# Side-chain requirements of a minibinder against a bacterial acetyltransferase

A tryptophan on a β-strand, with its broad aromatic face, is the most distinctive residue of the site examined here. It belongs to the target, ribosomal protein S18-alanine N-acetyltransferase from a candidate division KSB1 bacterium. All structures and outcomes below are computational predictions, and none comes from an assay.

Target sequence: MNQIVSIEIAAGLRIHLRAMQLEDLPQIVAIEAQSHLEPWTQHAFRAEMETSLVAQPFVALRQDEIVGYIVPWFVADELQIANITVKESFRQLGVGRLLLAHALELAQQRHCRVAYLEVRDSNAAARALYASMGFVVEGVRPKYYGRAQEDAILMKKDLLEA

Starting minibinder, 78 residues: MVIISEEEAKEFIEDLKKNPKKYPPPVLTVAERFGQRLLDYFKENPEIKEVKIIEDSDDIIVRQLYEFRLVLKFFENQ

Predicted complex (target, then binder):
């Protein structure tokens, strides 16, 4: 069914990755609601699994607990990270890096030339993570996030290899 | 099979420019990069008023438009 990637991260925490499944949605929706001012709906996550031809959503698990998830879009020769979220109690333990690293691995297997993502200006931890993984600021969408009147920072990573 | 007319493409691109907050940031990023390709396609092929976007097309531009249109349709129906 789904490929399983299993790896030990910080403090001996063993995380495995697999494709997102419908049974995951209750946990995902709860995490999403607690993580974002403008959370995706359950319908949106279902559509990423069932109707999207460009998305390849996957989850990070500790045993049976979902601790993070990512929705990459592979559009032509580009990767767009549409959503990446880590459960609050598991942040800064390497889960986000693991999720993003695997998405970048998939992008390289698909010969993508570039990866893009957007992040809130105030999200310093995420911006630091992305910078450490080679993303650089490409642009700014001023006051994009209407509730907070907060800028969206567009970041990109070149994936060129010989 | 997805069909898109020149008018639909122009209306969408104009809406992006006038109402950027209507669309999530990832949609804007994808649309900005590939929407102009769609308009250029219609400009270069003035006899064509709509495009049947087929997954298996040998035309690299049509394949890129297929993926782009599916992303847009997905978010339009959310």
């Amino acid at each position: 069914m789904n490929q399983i990637v299993s790896i030990e991260i910080a403090a001996g925490l063993r995380i495995h990755l697999r494709a997102m499944q419908l049974e995951d949605l209750p946990q995902i929706v709860a995490i999403e609601a607690q993580s974002h001012l403008e959370p995706w709906t359950q319908h949106a996550f279902r559509a990423e699994m069932e109707t999207s031809l460009v998305a390849q959503p996957f989850v990070a698990l500790r045993q049976d607990e979902i601790v993070g998830y990512i929705v990459p879009w592979f559009v032509a020769d580009e990767l767009q990270i549409a959503n990446i979220t880590v459960k609050e109690s598991f942040r800064q333990l390497g889960v986000g890096r693991l999720l993003l690293a695997h998405a970048l691995e998939l992008a390289q297997q698909r010969h993508c030339r570039v990866a893009y993502l957007e992040v809130r200006d105030s999200n310093a931890a995420a911006r630091a993570l992305y910078a450490s993984m080679g993303f650089v600021v490409e642009g700014v969408r001023p006051k994009y996030y209407g509730r907070a009147q907060e800028d969206a920072i567009l970041m990109k990573k070149d994936l060129l290899e010989a | 099979m997805v069909i898109i007319s020149e008018e639909e493409a122009k209306e969408f691109i104009e809406d992006l420019k006038k109402n950027p907050k209507k669309y999530p940031p990832p949609v804007l990023t994808v649309a900005e990069r590939f929407g102009q390709r769609l308009l250029d396609y219609f400009k270069e092929n003035p006899e064509i008023k709509e495009v049947k976007i087929i997954e298996d097309s040998d035309d690299i531009i049509v394949r890129q438009l297929y993926e782009f249109r599916l992303v847009l349709k997905f978010f339009e129906n959310q």

The starting design cannot be placed reliably on the target. Each trial makes one or more replacements in the incumbent, the best design so far, and is judged against it. Replacements are carried forward only when a variant becomes the incumbent.

## Trial 1: K73L

Binder Lys73, in helix 3, has no assignable contacts while the pose is unsettled. Replacing it with leucine leaves predicted affinity essentially unchanged. The placement stays uncertain, so removing this charge alone seems insufficient to define an interface.

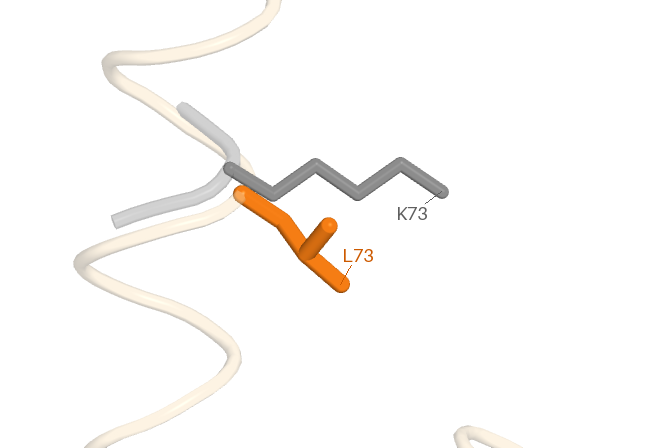
K73L is shown with no target residue near enough to draw; close-ups colour the old side chain gray, the new one orange and target residues blue. The close-ups each come from a single predicted structure, whose polar contacts are dashed; the text goes by what most predictions agree on, which may be fewer bonds.

## Trial 2: R33S

Binder Arg33, in helix 2, likewise has no known partner. With serine here, predicted affinity increases greatly, and the variant becomes the incumbent. A defined pose emerges in which Ser33 hydrogen-bonds to target Glu78. That bond may help anchor the helix, although without an earlier pose to compare, the cause of the gain is uncertain.

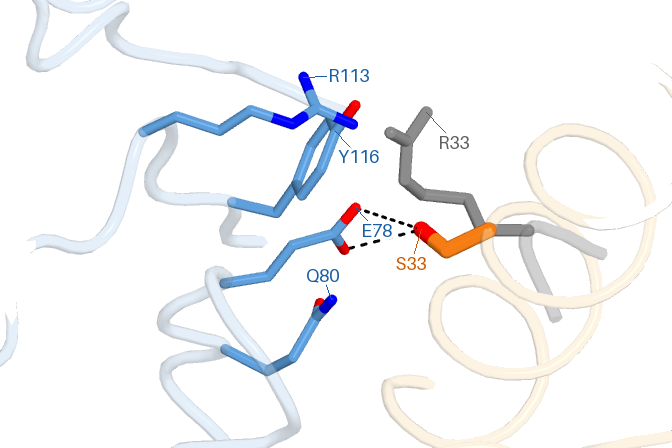
R33S is shown with target Glu78, Gln80, Arg113 and Tyr116.

## Trial 3: D58E

The binder's loop residue Asp58 makes no lasting contact with the target. Lengthening it to glutamate is neutral by the score. Glu58 also stays clear of the target, and the loss of a backbone hydrogen bond from binder Pro24 to target Tyr144 has little apparent cost.

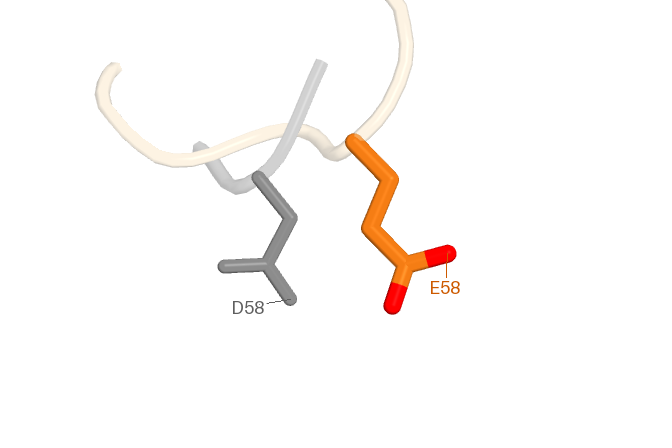
D58E is shown with no target residue in drawing range.

## Trial 4: P26S

Binder Pro26, in the loop before helix 2, rests against target Trp73 and Ala82. Serine is expected to reduce affinity sharply. The variant has no dependable placement. Proline both restrains the backbone and offers a nonpolar ring to the tryptophan, and serine probably gives up both advantages.

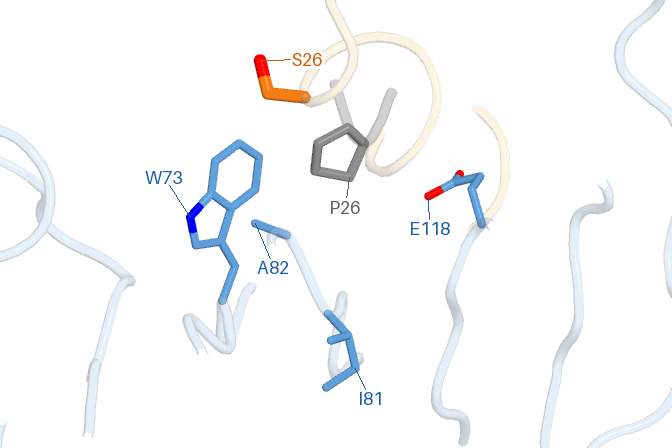
P26S, overlaid on the earlier pose, is shown with target Trp73, Ile81, Ala82 and Glu118.

## Trial 5: K21R

Binder Lys21, a loop residue, hydrogen-bonds to the backbone of target Lys143. Exchanging it for arginine makes no appreciable difference to predicted affinity. Arg21 keeps that bond, suggesting that either long donor serves, while the backbone bond from binder Pro24 to target Tyr144 lapses.

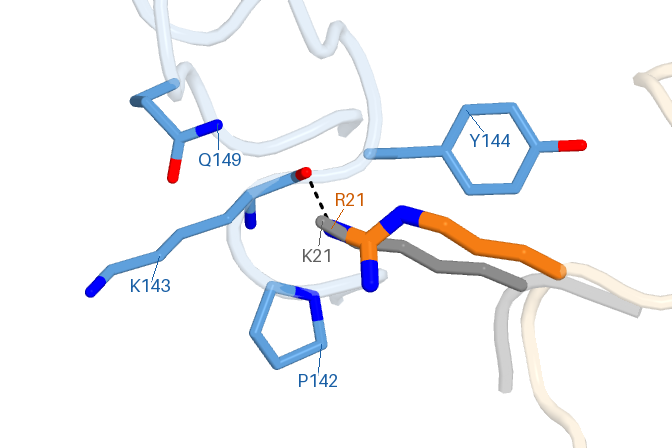
K21R is shown with target Pro142, Lys143, Tyr144 and Gln149.

## Trial 6: S33R+R69Y+K73L

Binder Ser33 hydrogen-bonds to target Glu78, whereas Arg69 and Lys73 in helix 3 have no steady partners. The triple variant is superior by the score and becomes the incumbent.

The restored Arg33 lies against target Glu78 and Tyr116, forming a salt bridge with the former and a hydrogen bond with the latter. Binder Pro26 gains contact with target Gln80, and binder Arg37 with Glu78, while Lys21 and Val30 of the binder lose their contacts with target Lys143 and Gln80. Neither Tyr69 nor Leu73 engages the target. Yet only Tyr69 distinguishes this design from the unplaced variant of trial 1, so it appears to matter, at least alongside Leu73. The contacts do not reveal how.

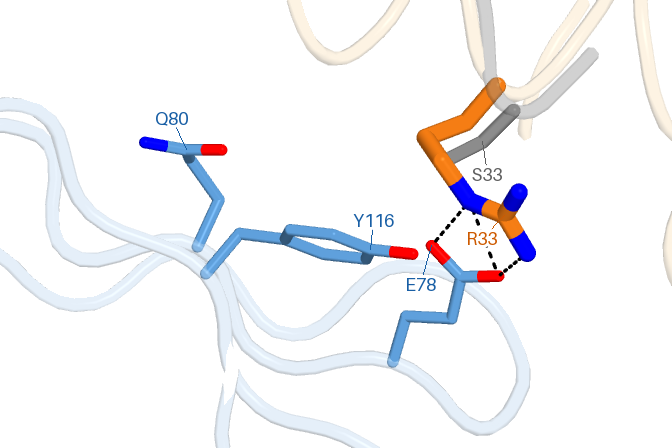
S33R is shown with target Glu78, Gln80 and Tyr116.

## Trial 7: R33Q+R37K+E67Q

Binder Arg33 engages target Glu78 and Tyr116, and Arg37, a helical turn later, forms salt bridges with target Asp77 and Glu78. In helix 3, binder Glu67 touches target Ala76 and hydrogen-bonds to its backbone. Predicted affinity decreases steeply with these three replacements. No reliable pose remains. Weaker pairing with the acidic residues is a plausible cause, but this trial cannot apportion the loss.

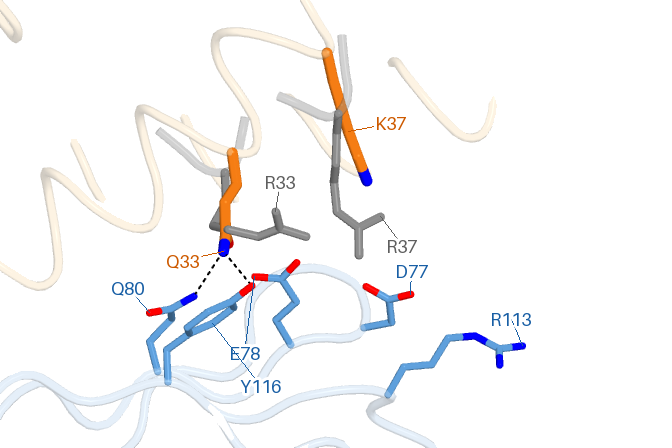
R33Q and R37K are shown with target Asp77, Glu78, Gln80, Arg113 and Tyr116.

## Trial 8: R37S+F74E+F75L

Binder Arg37 bridges the target's acidic pair, while Phe74 and Phe75 of helix 3 lean on target Thr51 and Trp73, respectively. The combination is far inferior by the score. Ser37 and Leu75 hold no steady contacts. Glu74 touches and hydrogen-bonds to target Ser52 but sits near the like-charged Glu48. Lost salt bridges, lost aromatic packing and repulsion could each contribute.

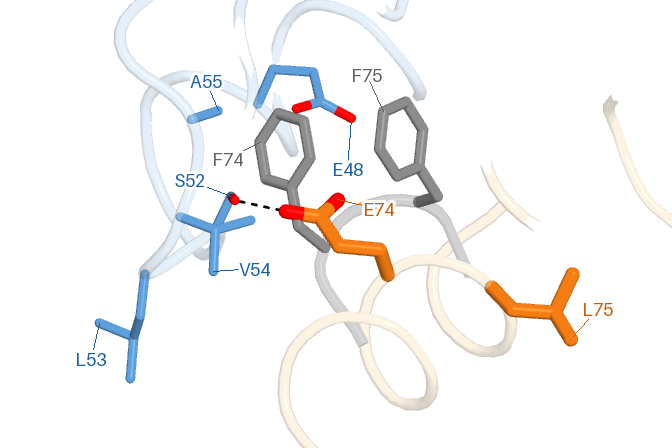
F74E and F75L are shown with target Glu48, Ser52, Leu53, Val54 and Ala55, with the old binder overlaid on the new pose.

## Trial 9: V30Y

Binder Val30, in helix 2, sits against target Trp73. A tyrosine here is expected to reduce affinity severely. The binder can no longer be positioned with confidence, probably because a space suited to valine cannot accommodate a large ring.

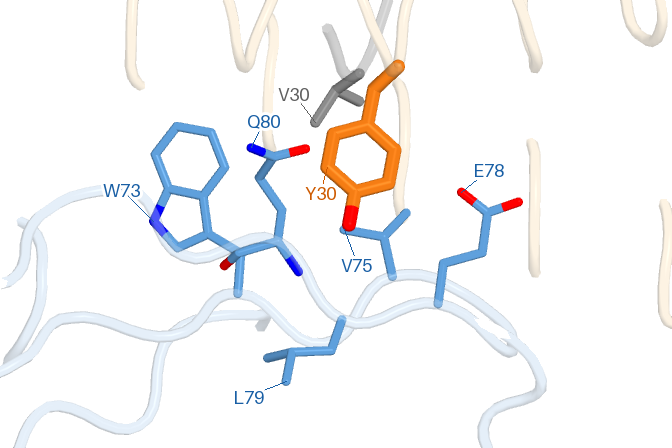
V30Y is shown with target Trp73, Val75, Glu78, Leu79 and Gln80.

## Trial 10: R33E

Binder Arg33 pairs with target Glu78 and hydrogen-bonds to Tyr116. On reversing its charge, predicted affinity decreases greatly. The pose becomes indeterminate, as might follow from setting one carboxylate against another. Neutral serine supported a pose in trial 2, though in a different background, so repulsion may matter beyond the missing salt bridge.

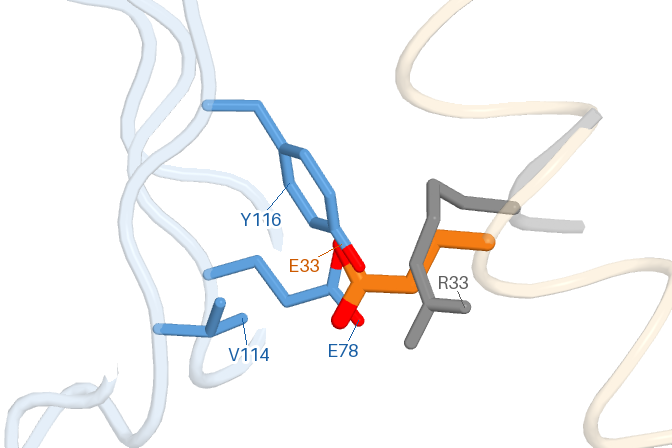
R33E, overlaid on the earlier pose, is shown with target Glu78, Val114 and Tyr116.

## Trial 11: L28F+R37V+F74M

Binder Leu28, in helix 2, contacts target Arg141 and Tyr144; Arg37 holds the acidic pair, and Phe74 meets target Thr51. Together the replacements are expected to reduce affinity substantially. Phe28 keeps the leucine's partners, but Val37 has none and Met74 only grazes Thr51. Binder Phe75 also leaves target Trp73. The missing salt bridges are a likely factor, though no replacement is isolated.

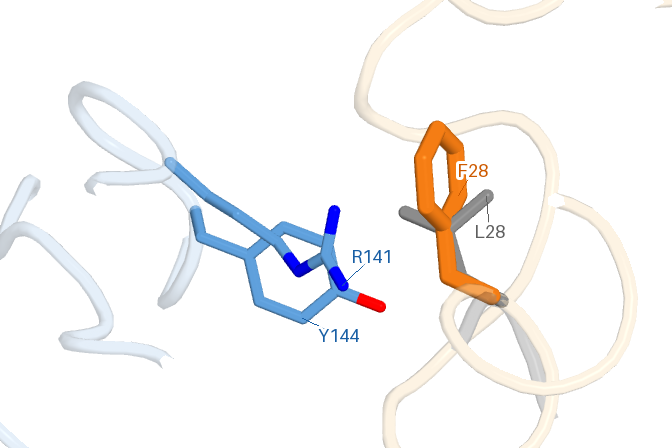
L28F is shown with target Arg141 and Tyr144.

## Trial 12: V27T+R37Y+E67R

Binder Val27, in helix 2, touches target Trp73, Arg37 pairs with target Asp77 and Glu78, and Glu67 bonds to the backbone of target Ala76. This variant is inferior by the score. Thr27 retains the tryptophan contact, Tyr37 offers hydrogen bonds in place of the salt bridges, and Arg67 touches Ala76 without bonding to it. The partners thus persist, but the interactions are probably weaker.

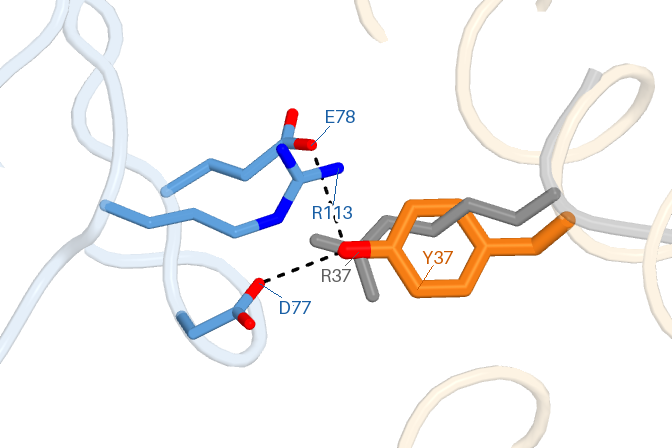
R37Y is shown with target Asp77, Glu78 and Arg113.

## Trial 13: R37K

Here binder Arg37, the partner of target Asp77 and Glu78, alone becomes lysine. Predicted affinity decreases markedly. Lys37 finds no stable partner, the pose shifts, and binder Arg33, Glu67 and Phe68 lose contacts with target Tyr116, Ala76 and Val75, respectively. Positive charge alone seems inadequate: arginine's longer reach and broad guanidinium group may be what lets it span neighbouring carboxylates.

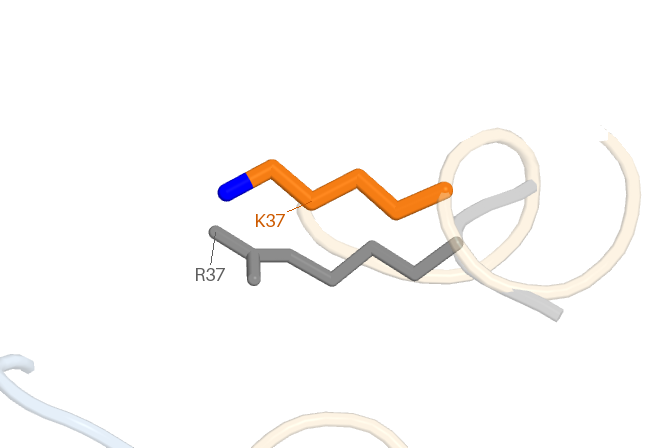
R37K is shown with the old binder overlaid on the new pose and no target residue near enough to draw.

## Trial 14: F68Y

Binder Phe68, in helix 3, covers target Val75, Ala76 and Glu78. Adding a hydroxyl is expected to reduce affinity. Tyr68 keeps these contacts and hydrogen-bonds to Glu78, but binder Arg33 loses its bond to target Tyr116, Arg37 its packing against Glu78, and Phe75 its contact with target Trp73. The hydroxyl may crowd a glutamate already served by the arginines.

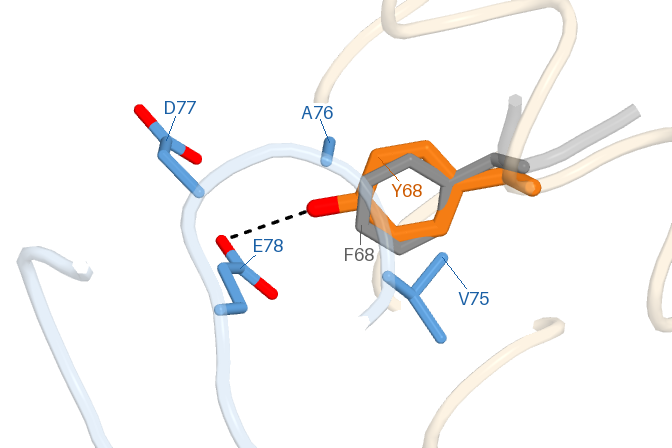
F68Y is shown with target Val75, Ala76, Asp77 and Glu78.

## Trial 15: R37P

Proline takes the place of binder Arg37, which links helix 2 to target Asp77 and Glu78. By the score, the result is greatly inferior. No trustworthy pose is found. Proline cannot form the salt bridges and, lacking a backbone amide hydrogen, probably distorts the helix too.

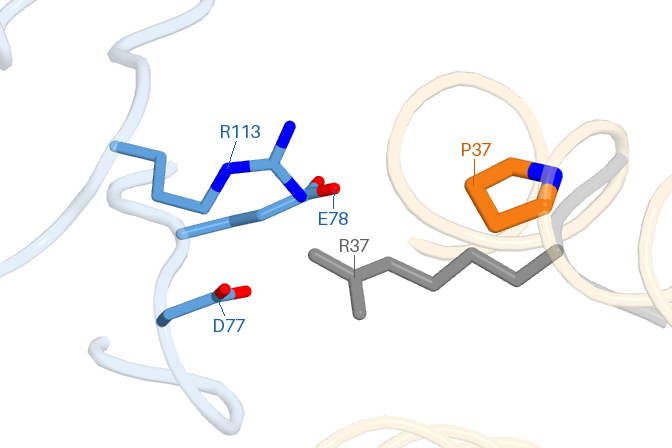
R37P, overlaid on the earlier pose, is shown with target Asp77, Glu78 and Arg113.

## Trial 16: R37Y

Binder Arg37 lies close to the like-charged target Arg113 as well as to its acidic partners. With tyrosine as the sole replacement, predicted affinity decreases, though less than with lysine or proline. Tyr37 hydrogen-bonds to target Asp77, Glu78 and Arg113, while binder Glu67, Phe74 and Phe75 lose packing contacts. A long neutral donor appears to substitute only partly for arginine. This replacement could by itself account for the decline in trial 12.

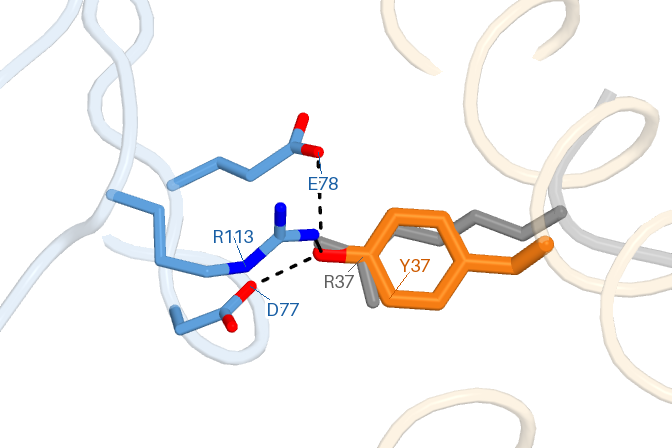
R37Y is shown with target Asp77, Glu78 and Arg113.

## Trial 17: L70M

Binder Leu70, in helix 3, meets target Leu53. Methionine leaves the score about level. Met70 only brushes Leu53, which suggests that a snug fit here contributes little.

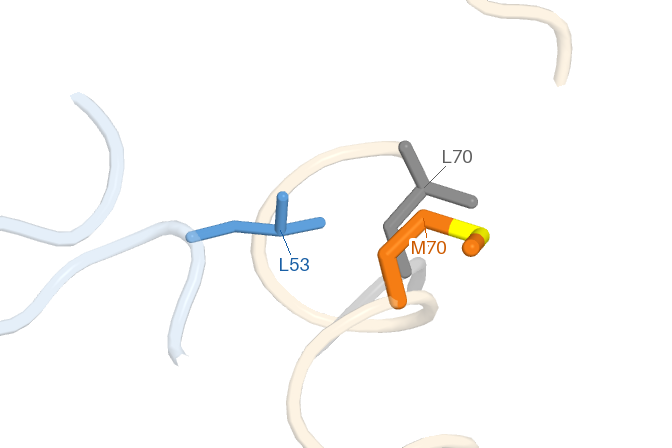
L70M is shown with target Leu53.

## Trial 18: P26S

In the present incumbent, binder Pro26 nestles against target Trp73, Gln80 and Ala82. Serine in this background is expected to reduce affinity heavily. Ser26 keeps those neighbours and adds hydrogen bonds to target Gln80 and Glu118, but binder Arg37, Glu67 and Phe68 lose packing against target Glu78, Ala76 and Val75. As in trial 4, proline's rigid, nonpolar ring seems to be what counts, and new polar bonds do not compensate.

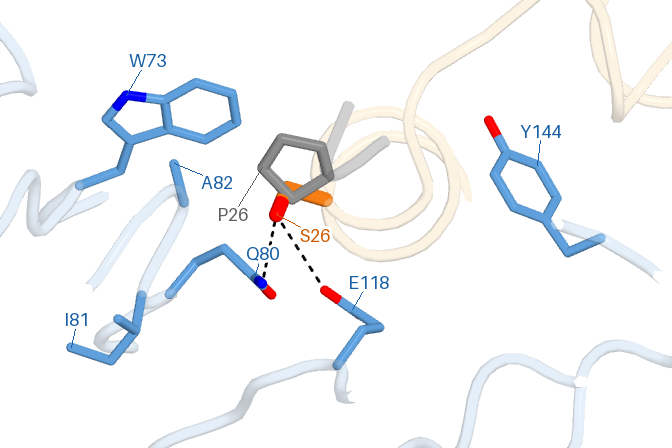
P26S is shown with target Trp73, Gln80, Ile81, Ala82, Glu118 and Tyr144.

## Trial 19: F74K

Binder Phe74 lies against target Thr51. Predicted affinity holds roughly steady with lysine in its place. Lys74 hydrogen-bonds to the Thr51 backbone, while binder Arg37 and Phe75 lose packing against target Glu78 and Trp73. An aromatic ring therefore appears dispensable at position 74.

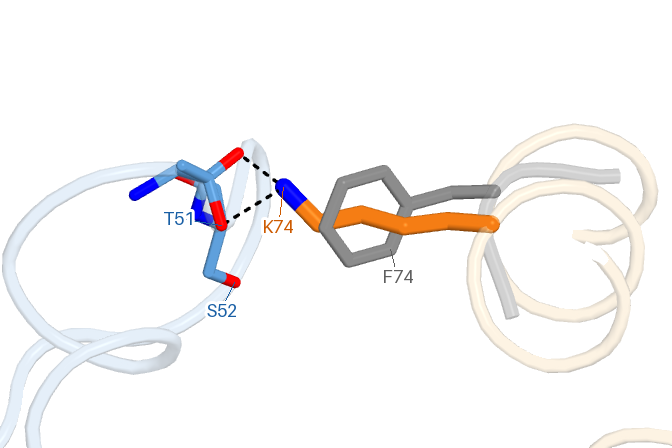
F74K is shown with target Thr51 and Ser52.

## The resulting design and the demands of the site

The best design is that of trial 6. It has a confidently modelled interface and is far superior to the start by the score. Because position 33 returns to arginine, its net change is only R69Y+K73L, and neither residue makes steady contact with the target.

Final sequence: MVIISEEEAKEFIEDLKKNPKKYPPPVLTVAERFGQRLLDYFKENPEIKEVKIIEDSDDIIVRQLYEFYLVLLFFENQ

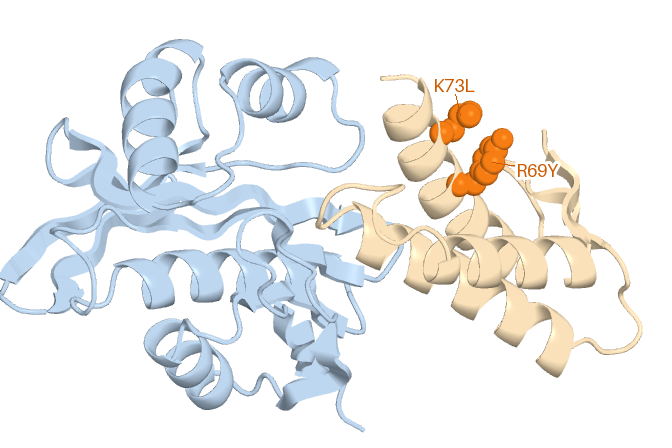
The final complex is shown with the target pale blue, the binder pale orange and the side chains that differ from the start as orange spheres.

The predictions favor a close-fitting nonpolar surface around target Trp73, supplied by binder Pro26, Val27, Val30 and Phe75. Position 26 does best with proline, and position 30 with a compact side chain. At target Asp77 and Glu78, they favor arginine at binder position 37, supported by Arg33, with Phe68 lying across the adjoining Val75 and Ala76. Binder Tyr69 is worth retaining with Leu73, although its apparent role is indirect.

Other modelled contacts extend the interface but are not tested singly. Binder Pro25 and Leu28 meet target Tyr144, Thr29 bonds to Glu118 and Arg141, and Glu32 pairs with Arg141. From helix 3, Gln64 and Glu67 bond to target Asp77 and Ala76, and Val71 touches Val54 and Val75. Binder positions 70 and 74 appear more tolerant, accepting methionine and lysine, respectively.

The predictions disfavor serine at binder position 26, a bulky ring at 30, negative charge at 33, lysine, proline or tyrosine at 37, and an added hydroxyl at 68. On this surface, they reward preserving the nonpolar fit and the arginine salt bridges over adding hydrogen bonds.